Substitutions in a nanobody against an XRE-family transcriptional regulator

The target was a Selenomonadaceae transcriptional regulator containing an XRE-family HTH domain.

Target sequence: MRLTELRKEKKISQKEFSLIFNVAQNTVSQWETGKRSIDTETLKKIADYFMVTTDYLLGLDEIKSRPSHLEISEDDITLLQKIKNLSPDKREIVDTVIKVNNSDKK

Starting nanobody, numbered sequentially along the chain: QVQLQESGGGLVQAGGSLRLSCAASGSISIRKNMTWYRQAPGKQREWVATMGSRGFLFYASSVEGRFTLSRDNAKNTVYLQMNSLKPEDTAVYYCNLQTRRGDYWGQGTQVTVSS

The predicted pose of the binder on its target:
């Protein structure tokens, strides 16, 4: 389980984490050491809080998170459809604009 | 770029209610948390409440039972319903969009609770 890793990545102490999830600090410590199991509902909440999959949280997968259609807005879908309909030459223009803007924002 | 607009702040008597809104515009990453923070003058910024991208709700103990998060996906807006307001709730309230690639902040909205 990657709970300690994820908590430290967000710079949250065990105490702060316990307050967010309304549990004792010792409960967080026991989860992190593997001395206490996490119920399914709490596991889902932890995964949601850290924006990771439950498989990643459990250490069953190396992929931290995946895009899903449920997290893509209708505006995003519309934009993607417009991009898909571009000719290759016009698609390159869009790709170049994106590349330039990402390079300039460091 | 993501832009956040808070609204709904104002002056209210103790025991009253306000509803804050945080509207997001622009390109939005696939996974995000919408978080409310508040900062009173001379104090450190305090976490208030978080809505996870899948809808799980998290509240600071000081506001649990009094404040309620909700959202309108069509408007890309998260609401903070604040009931039973106390003078200690007086602060600037900030909306924050947390993503895996970075955070975005609104400008804040003032909430003042008179006794």
């Amino acid at each position: 389980m990657r709970l300690t890793e994820l908590r430290k990545e967000k710079k949250i102490s065990q105490k702060e984490f316990s307050l967010i999830f309304n549990v004792a600090q010792n409960t967080v410590s026991q989860w992190e050491t593997g001395k206490r199991s996490i119920d399914t509902e709490t596991l889902k909440k932890i995964a949601d809080y850290f924006m990771v999959t439950t498989d990643y949280l459990l250490g069953l997968d190396e992929i931290k998170s995946r895009p899903s259609h449920l997290e893509i807005s209708e505006d995003d879908i519309t934009l993607l459809q417009k991009i898909k309909n571009l000719s290759p030459d016009k698609r390159e223009i869009v790709d170049t604009v994106i590349k330039v803007n990402n390079s300039d924002k460091k | 770029q993501v832009q956040l607009q808070e609204s709904g702040g104002g002056l209210v008597q103790a025991g009253g209610s306000l509803r804050l809104s945080c509207a997001a515009s622009g390109s939005i990453s696939i996974r995000k948390n919408m978080t409310w923070y508040r900062q009173a003058p001379g104090k450190q910024r305090e976490w208030v409440a978080t809505m996870g991208s899948r809808g799980f709700l998290f509240y600071a103990s000081s506001v649990e039972g009094r404040f309620t998060l909700s959202r309108d996906n069509a408007k890309n807006t998260v609401y903070l319903q604040m009931n039973s307001l106390k003078p200690e709730d007086t602060a600037v309230y900030y909306c924050n969009l947390q993503t895996r690639r970075g955070d975005y902040w609104g400008q804040g909205t003032q909430v003042t609770v008179s006794s």

All structures and binding effects here were computed, and none was tested experimentally.

1. The first candidate changed G to A at position 52 in CDR2 of the starting nanobody, which had no reliable pose to read contacts from. Given this substitution, the binder was predicted to bind better, and it became the running best. A52 rested against target D48, so the added methyl may have supplied packing while stiffening the loop.

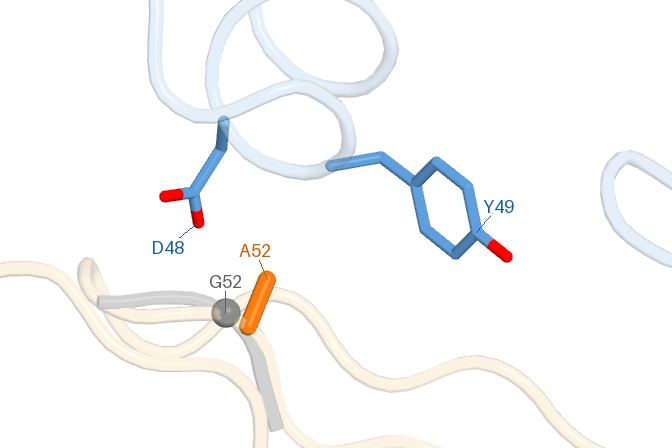
G to A at position 52 beside target D48 and Y49, with the old side chain gray, the new one orange and target residues blue. Throughout, dashed lines are the polar contacts of just the one model drawn; the discussion ignores those that don't recur across predictions.

2. Next came N to V at position 33 (CDR1), with R to T at 54 and F to Y at 58 (CDR2). N33 had hydrogen-bonded to the backbone of target Y49, R54 had contacted target D48, and F58 had lain against target I20, F21, K45 and Y49. What happened to predicted binding was a steep drop, and the candidate was discarded. No dependable pose remained. Valine cannot make asparagine's side-chain hydrogen bond, though any of the three could have been responsible.

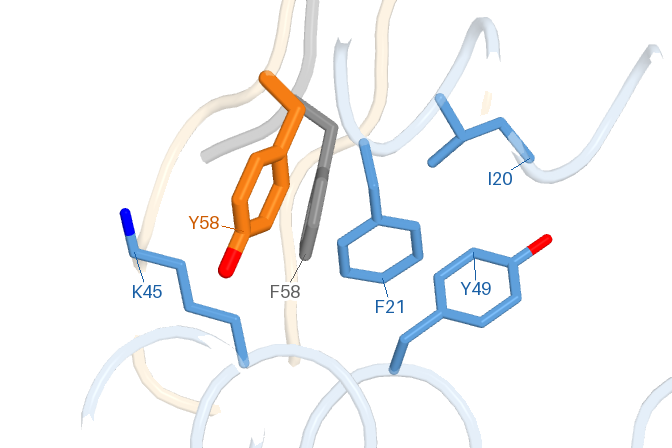
F to Y at position 58, with target I20, F21, K45 and Y49.

3. This candidate changed G to E at position 26, I to H at 30 and N to Y at 33, all in CDR1. G26 had grazed target D75, I30 had run along target I72, S73 and E74, and N33 had held target Y49. Modelled binding strength looked far lower than for the running best, which was retained. The variant could not be placed reliably, perhaps because it lost I30's hydrophobic packing or crowded the site of N33.

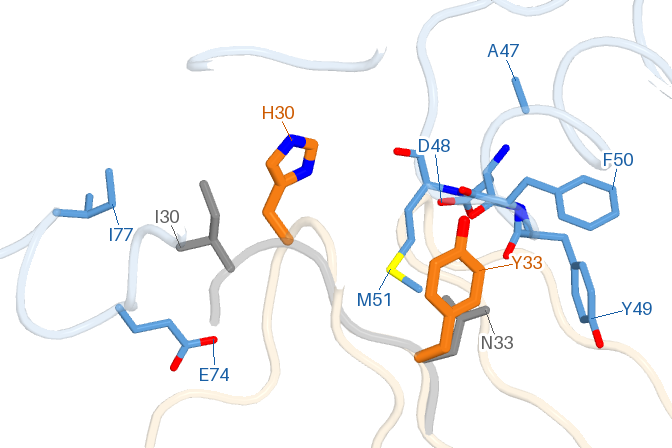
N to Y at position 33 and I to H at 30, overlaid on the earlier pose near target Y49, M51, E74 and I77.

4. Here R to K at position 54 joined two CDR3 substitutions, T to L at 99 and R to D at 101. On the target, R54 had met D48, T99 had brushed M51 and E71, and R101 had leaned on E71. With these changes the predicted interaction was essentially undisturbed, and the running best stood. K54 kept the packing and backbone hydrogen bond to target D48, L99 skimmed target M51, and D101 had no consistent partner, suggesting that R101's contact was dispensable.

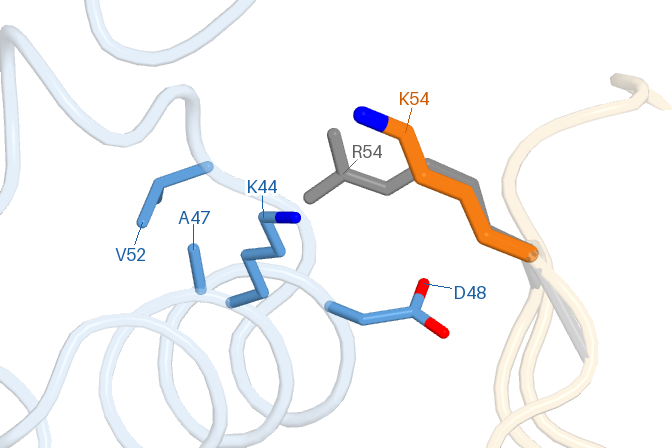
R to K at position 54, with target K44, A47, D48 and V52.

5. F to W at position 56 in CDR2 replaced a residue that lay across target K44, K45 and D48 and bonded to D48 through its backbone. Given tryptophan, the binder was expected to bind worse, so F56 stayed. The pose became uncertain, possibly because the larger ring fitted poorly against this helix.

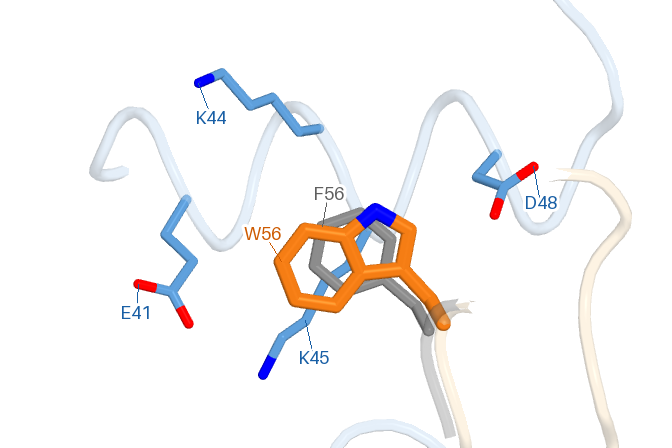
F to W at position 56, with target E41, K44, K45 and D48.

6. The next candidate combined S to N at position 27 and S to Q at 29 (CDR1) with F to Y at 58. S27 had just reached target S73, S29 had hydrogen-bonded to target E71, and F58 had covered the patch around target F21. Predicted binding went down sharply, and nothing was kept. No clear pose emerged. Both candidates carrying Y58 had fared badly, hinting that its hydroxyl was unwelcome, but neither isolated it.

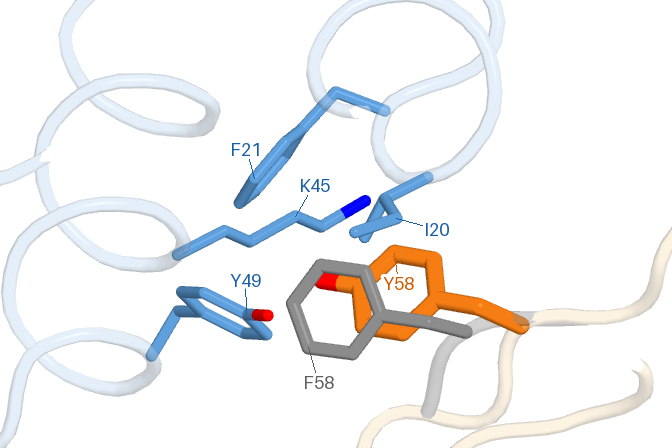
F to Y at position 58, beside target I20, F21, K45 and Y49.

7. F to E at position 58 alone replaced the ring that sat against target I20, F21, K45 and Y49. Computed binding strength seemed far below that of the running best, so F58 remained. The binder no longer docked convincingly. A carboxylate probably could not replace an aromatic ring on this largely hydrophobic patch, even with target K45 nearby.

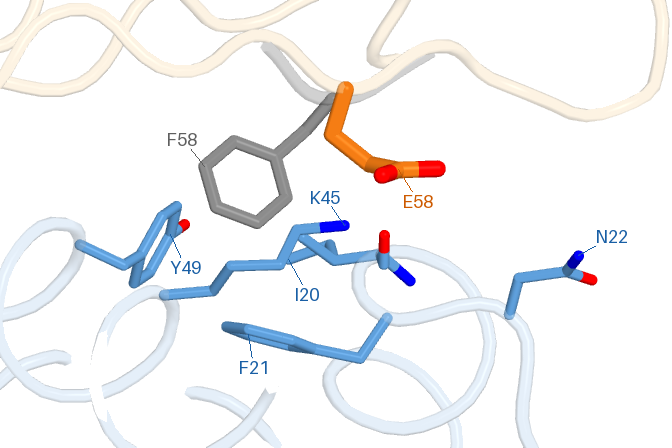
F to E at position 58, overlaid on the earlier pose near target I20, F21, K45 and Y49.

8. This candidate made I to V at position 28 (CDR1), R to Q at 54 and T to S at 99. I28 had paired backbones with target E74, R54 had engaged target D48, and T99 had grazed target M51 and E71. Due to these substitutions the modelled interaction was reinforced, and all three were carried forward. V28 and Q54 preserved the old contacts, S99 brushed only target M51, and binder R31 lost its contact with target S65. The contacts did not explain the gain.

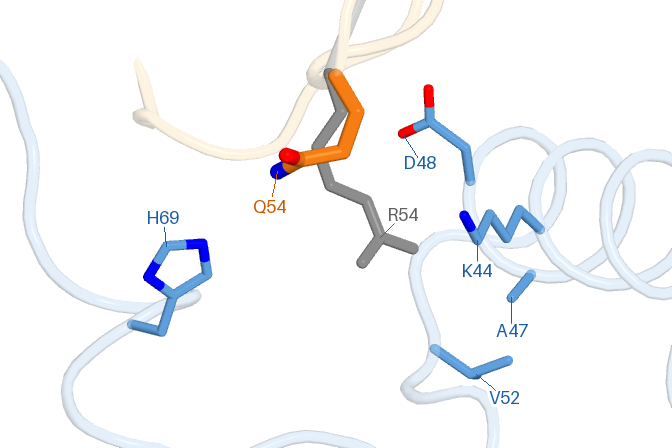
R to Q at position 54, with target K44, A47, D48, V52 and H69.

9. R to K at position 100 altered a CDR3 residue in light contact with target K64, S65, L70 and E71. Given lysine, the binder was predicted to bind about the same, and R100 stayed. K100 sat near the like charge of target K64, but swapping one positive residue for another presumably changed little.

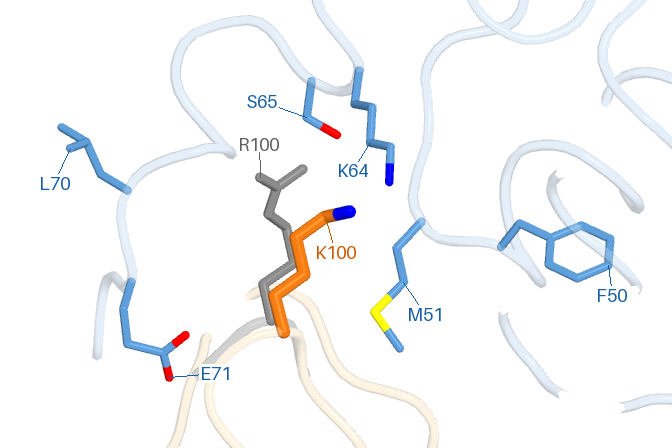
R to K at position 100, with target K64, S65, L70 and E71.

10. Next were R to M at position 31 (CDR1), with Q to D at 98 and D to Q at 103 (CDR3). R31 had hydrogen-bonded to target H69 and Q98 to target K10, while D103 had no lasting contact. Predicted binding went up, making this the running best. D98 formed a salt bridge with target K10, M31 nestled against target M51 and H69, and binder I30 picked up packing against target S73. Q103 stayed unengaged. Charge pairing and hydrophobic contact may both have helped.

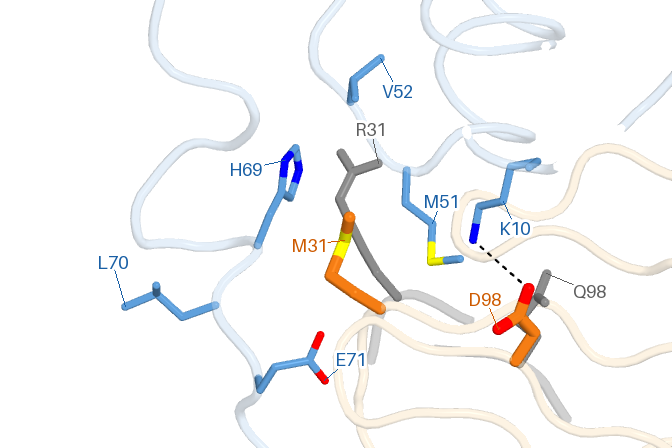
R to M at position 31 and Q to D at 98, with target K10, M51 and H69.

11. This candidate changed D to L at position 98, R to Q at 100 and R to M at 101. D98 had paired with target K10, while R100 and R101 had hydrogen-bonded to the backbones of target M51 and E71, respectively. Predicted binding strength appeared much lower than for the running best, and the set was dropped. No trustworthy pose was found, plausibly because several polar contacts were removed together.

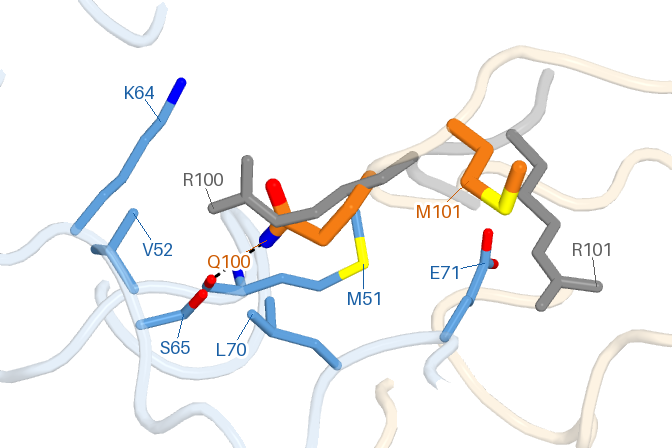
R to Q at position 100 and R to M at 101, with target M51, K64 and E71.

12. V to I at position 28 came with S to A at 53 and G to K at 55 in CDR2. V28 had bonded through its backbone to target E74, as S53 and G55 had to target D48. Owing to these changes the computed interaction was severely undermined, and none was adopted. The pose was unresolved. Since I28 had been tolerated earlier, disruption of the CDR2 turn around target D48 seemed the likelier cause.

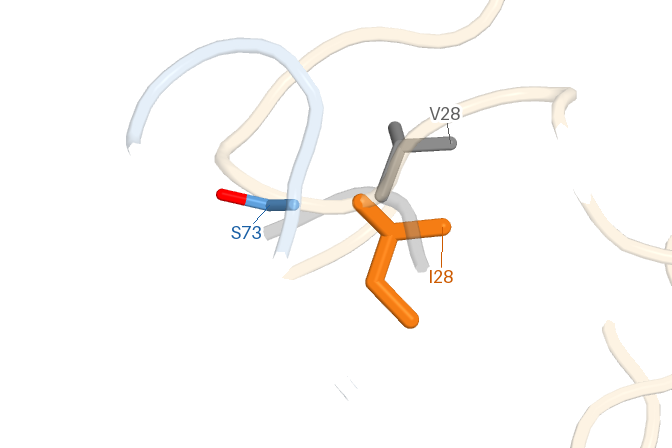
V to I at position 28, overlaid on the earlier pose near target S73.

13. Here M to Y at position 31 accompanied F to Q at both 56 and 58. On the target, M31 had touched M51 and H69, F56 the helix bearing D48, and F58 the patch around F21. Given these substitutions, the binder was expected to bind far worse, and the running best stood. It had no reliable placement. Losing the ring at 58 was a reasonable suspect, considering the glutamate result.

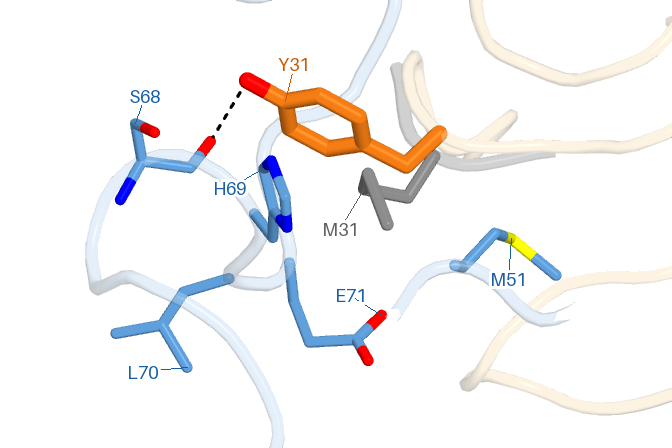
M to Y at position 31, with target M51, H69, L70 and E71.

14. S to R at position 99 replaced a residue that had only skimmed target M51. What followed was a large fall in predicted binding, so S99 was kept. No firm pose remained. Threonine, leucine and serine had all been accommodated, which pointed to arginine's length or charge as the trouble.

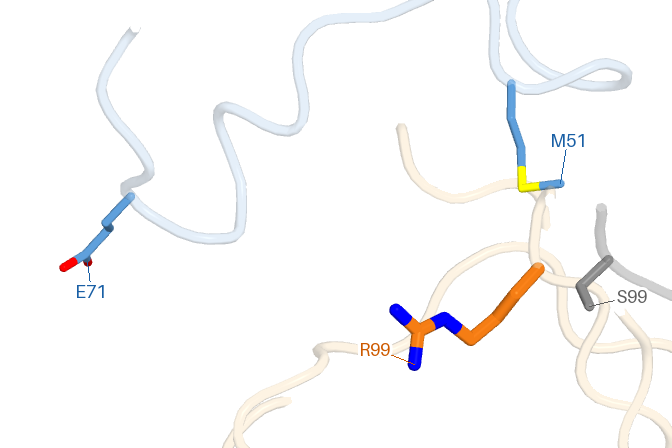
S to R at position 99, with target M51 and E71.

15. This candidate paired S to P at position 29 with F to N at 56. S29 had lightly touched target E71, I72 and S73, and F56 had spanned target K44, K45 and D48. Modelled binding strength seemed higher than for the running best, and both were carried forward. N56 gave up target K44 but added a hydrogen bond to target D48. P29 kept the light contacts, while binder R101 lost its bond to the backbone of target E71. The new bond, a stiffer CDR1 or both could have accounted for the gain.

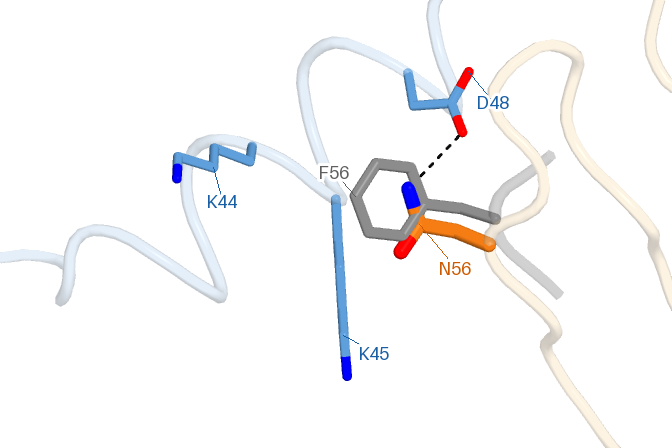
F to N at position 56, with target K44, K45 and D48.

16. P to N at position 29 came with D to E at 98. P29 had brushed target E71 through S73, and D98 had paired with target K10. Due to this pair the predicted interaction was weakened, and neither was kept. N29 rested on target E71, and E98 retained the salt bridge while reaching target M51. These contacts did not explain the decline, though lost loop rigidity might have.

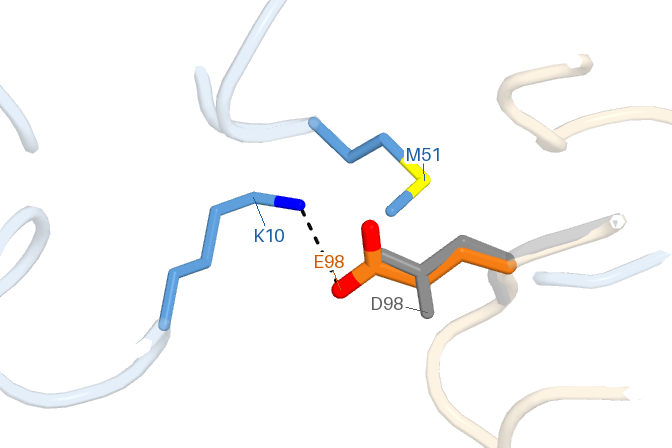
D to E at position 98, with target K10 and M51.

17. R to N at position 101 replaced an arginine that had held target E71 through packing, a backbone hydrogen bond and a salt bridge. Given asparagine, the binder was predicted to bind much as before, and R101 stayed. N101 still touched and hydrogen-bonded to target E71, suggesting that the salt bridge added little.

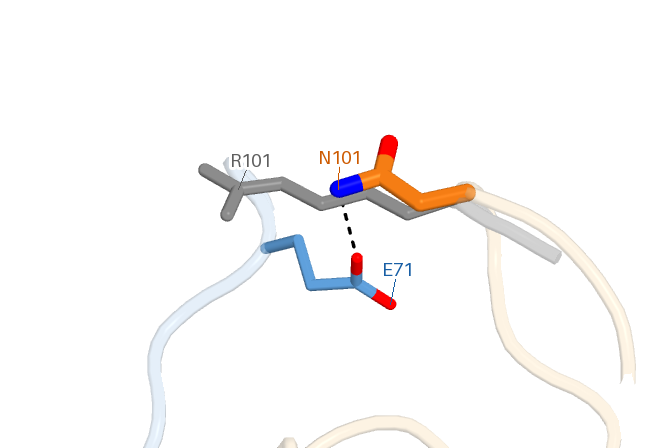
R to N at position 101, with target E71.

The overall best was candidate 15, which carried V28, P29, M31, A52, Q54, N56, D98, S99 and Q103. It was predicted to bind far better than the starting nanobody, with moderate confidence in the modelled interface.

Final sequence: QVQLQESGGGLVQAGGSLRLSCAASGSVPIMKNMTWYRQAPGKQREWVATMASQGNLFYASSVEGRFTLSRDNAKNTVYLQMNSLKPEDTAVYYCNLDSRRGQYWGQGTQVTVSS

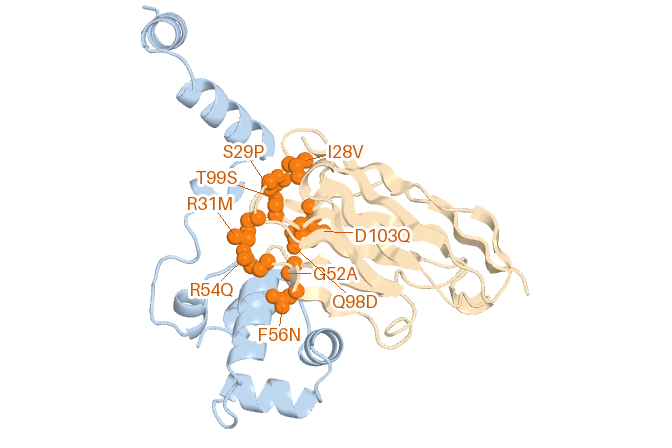
The final complex, with the target pale blue, the binder pale orange and side chains differing from the start as orange spheres.

The predictions favored phenylalanine at binder position 58 against target I20, F21, K45 and Y49, with framework W47 also meeting target I20. They favored a CDR2 turn gripping target D48, largely through backbone hydrogen bonds, with small residues at 52, 53 and 55 and asparagine at 56. Position 54 accepted arginine, lysine or glutamine. In CDR1, the preferred design paired the backbones of V28 and I30 with target E74 and I72, placed proline between them, set hydrophobic M31 against target M51, and bonded N33 to the backbone of target Y49. In CDR3, it had aspartate at 98 facing target K10 and a basic residue at 100, while 101 was permissive.

Many of these preferences came from combined substitutions and remained tentative. The changes that the predictions disfavored on their own were glutamate at 58, arginine at 99 and, less severely, tryptophan at 56.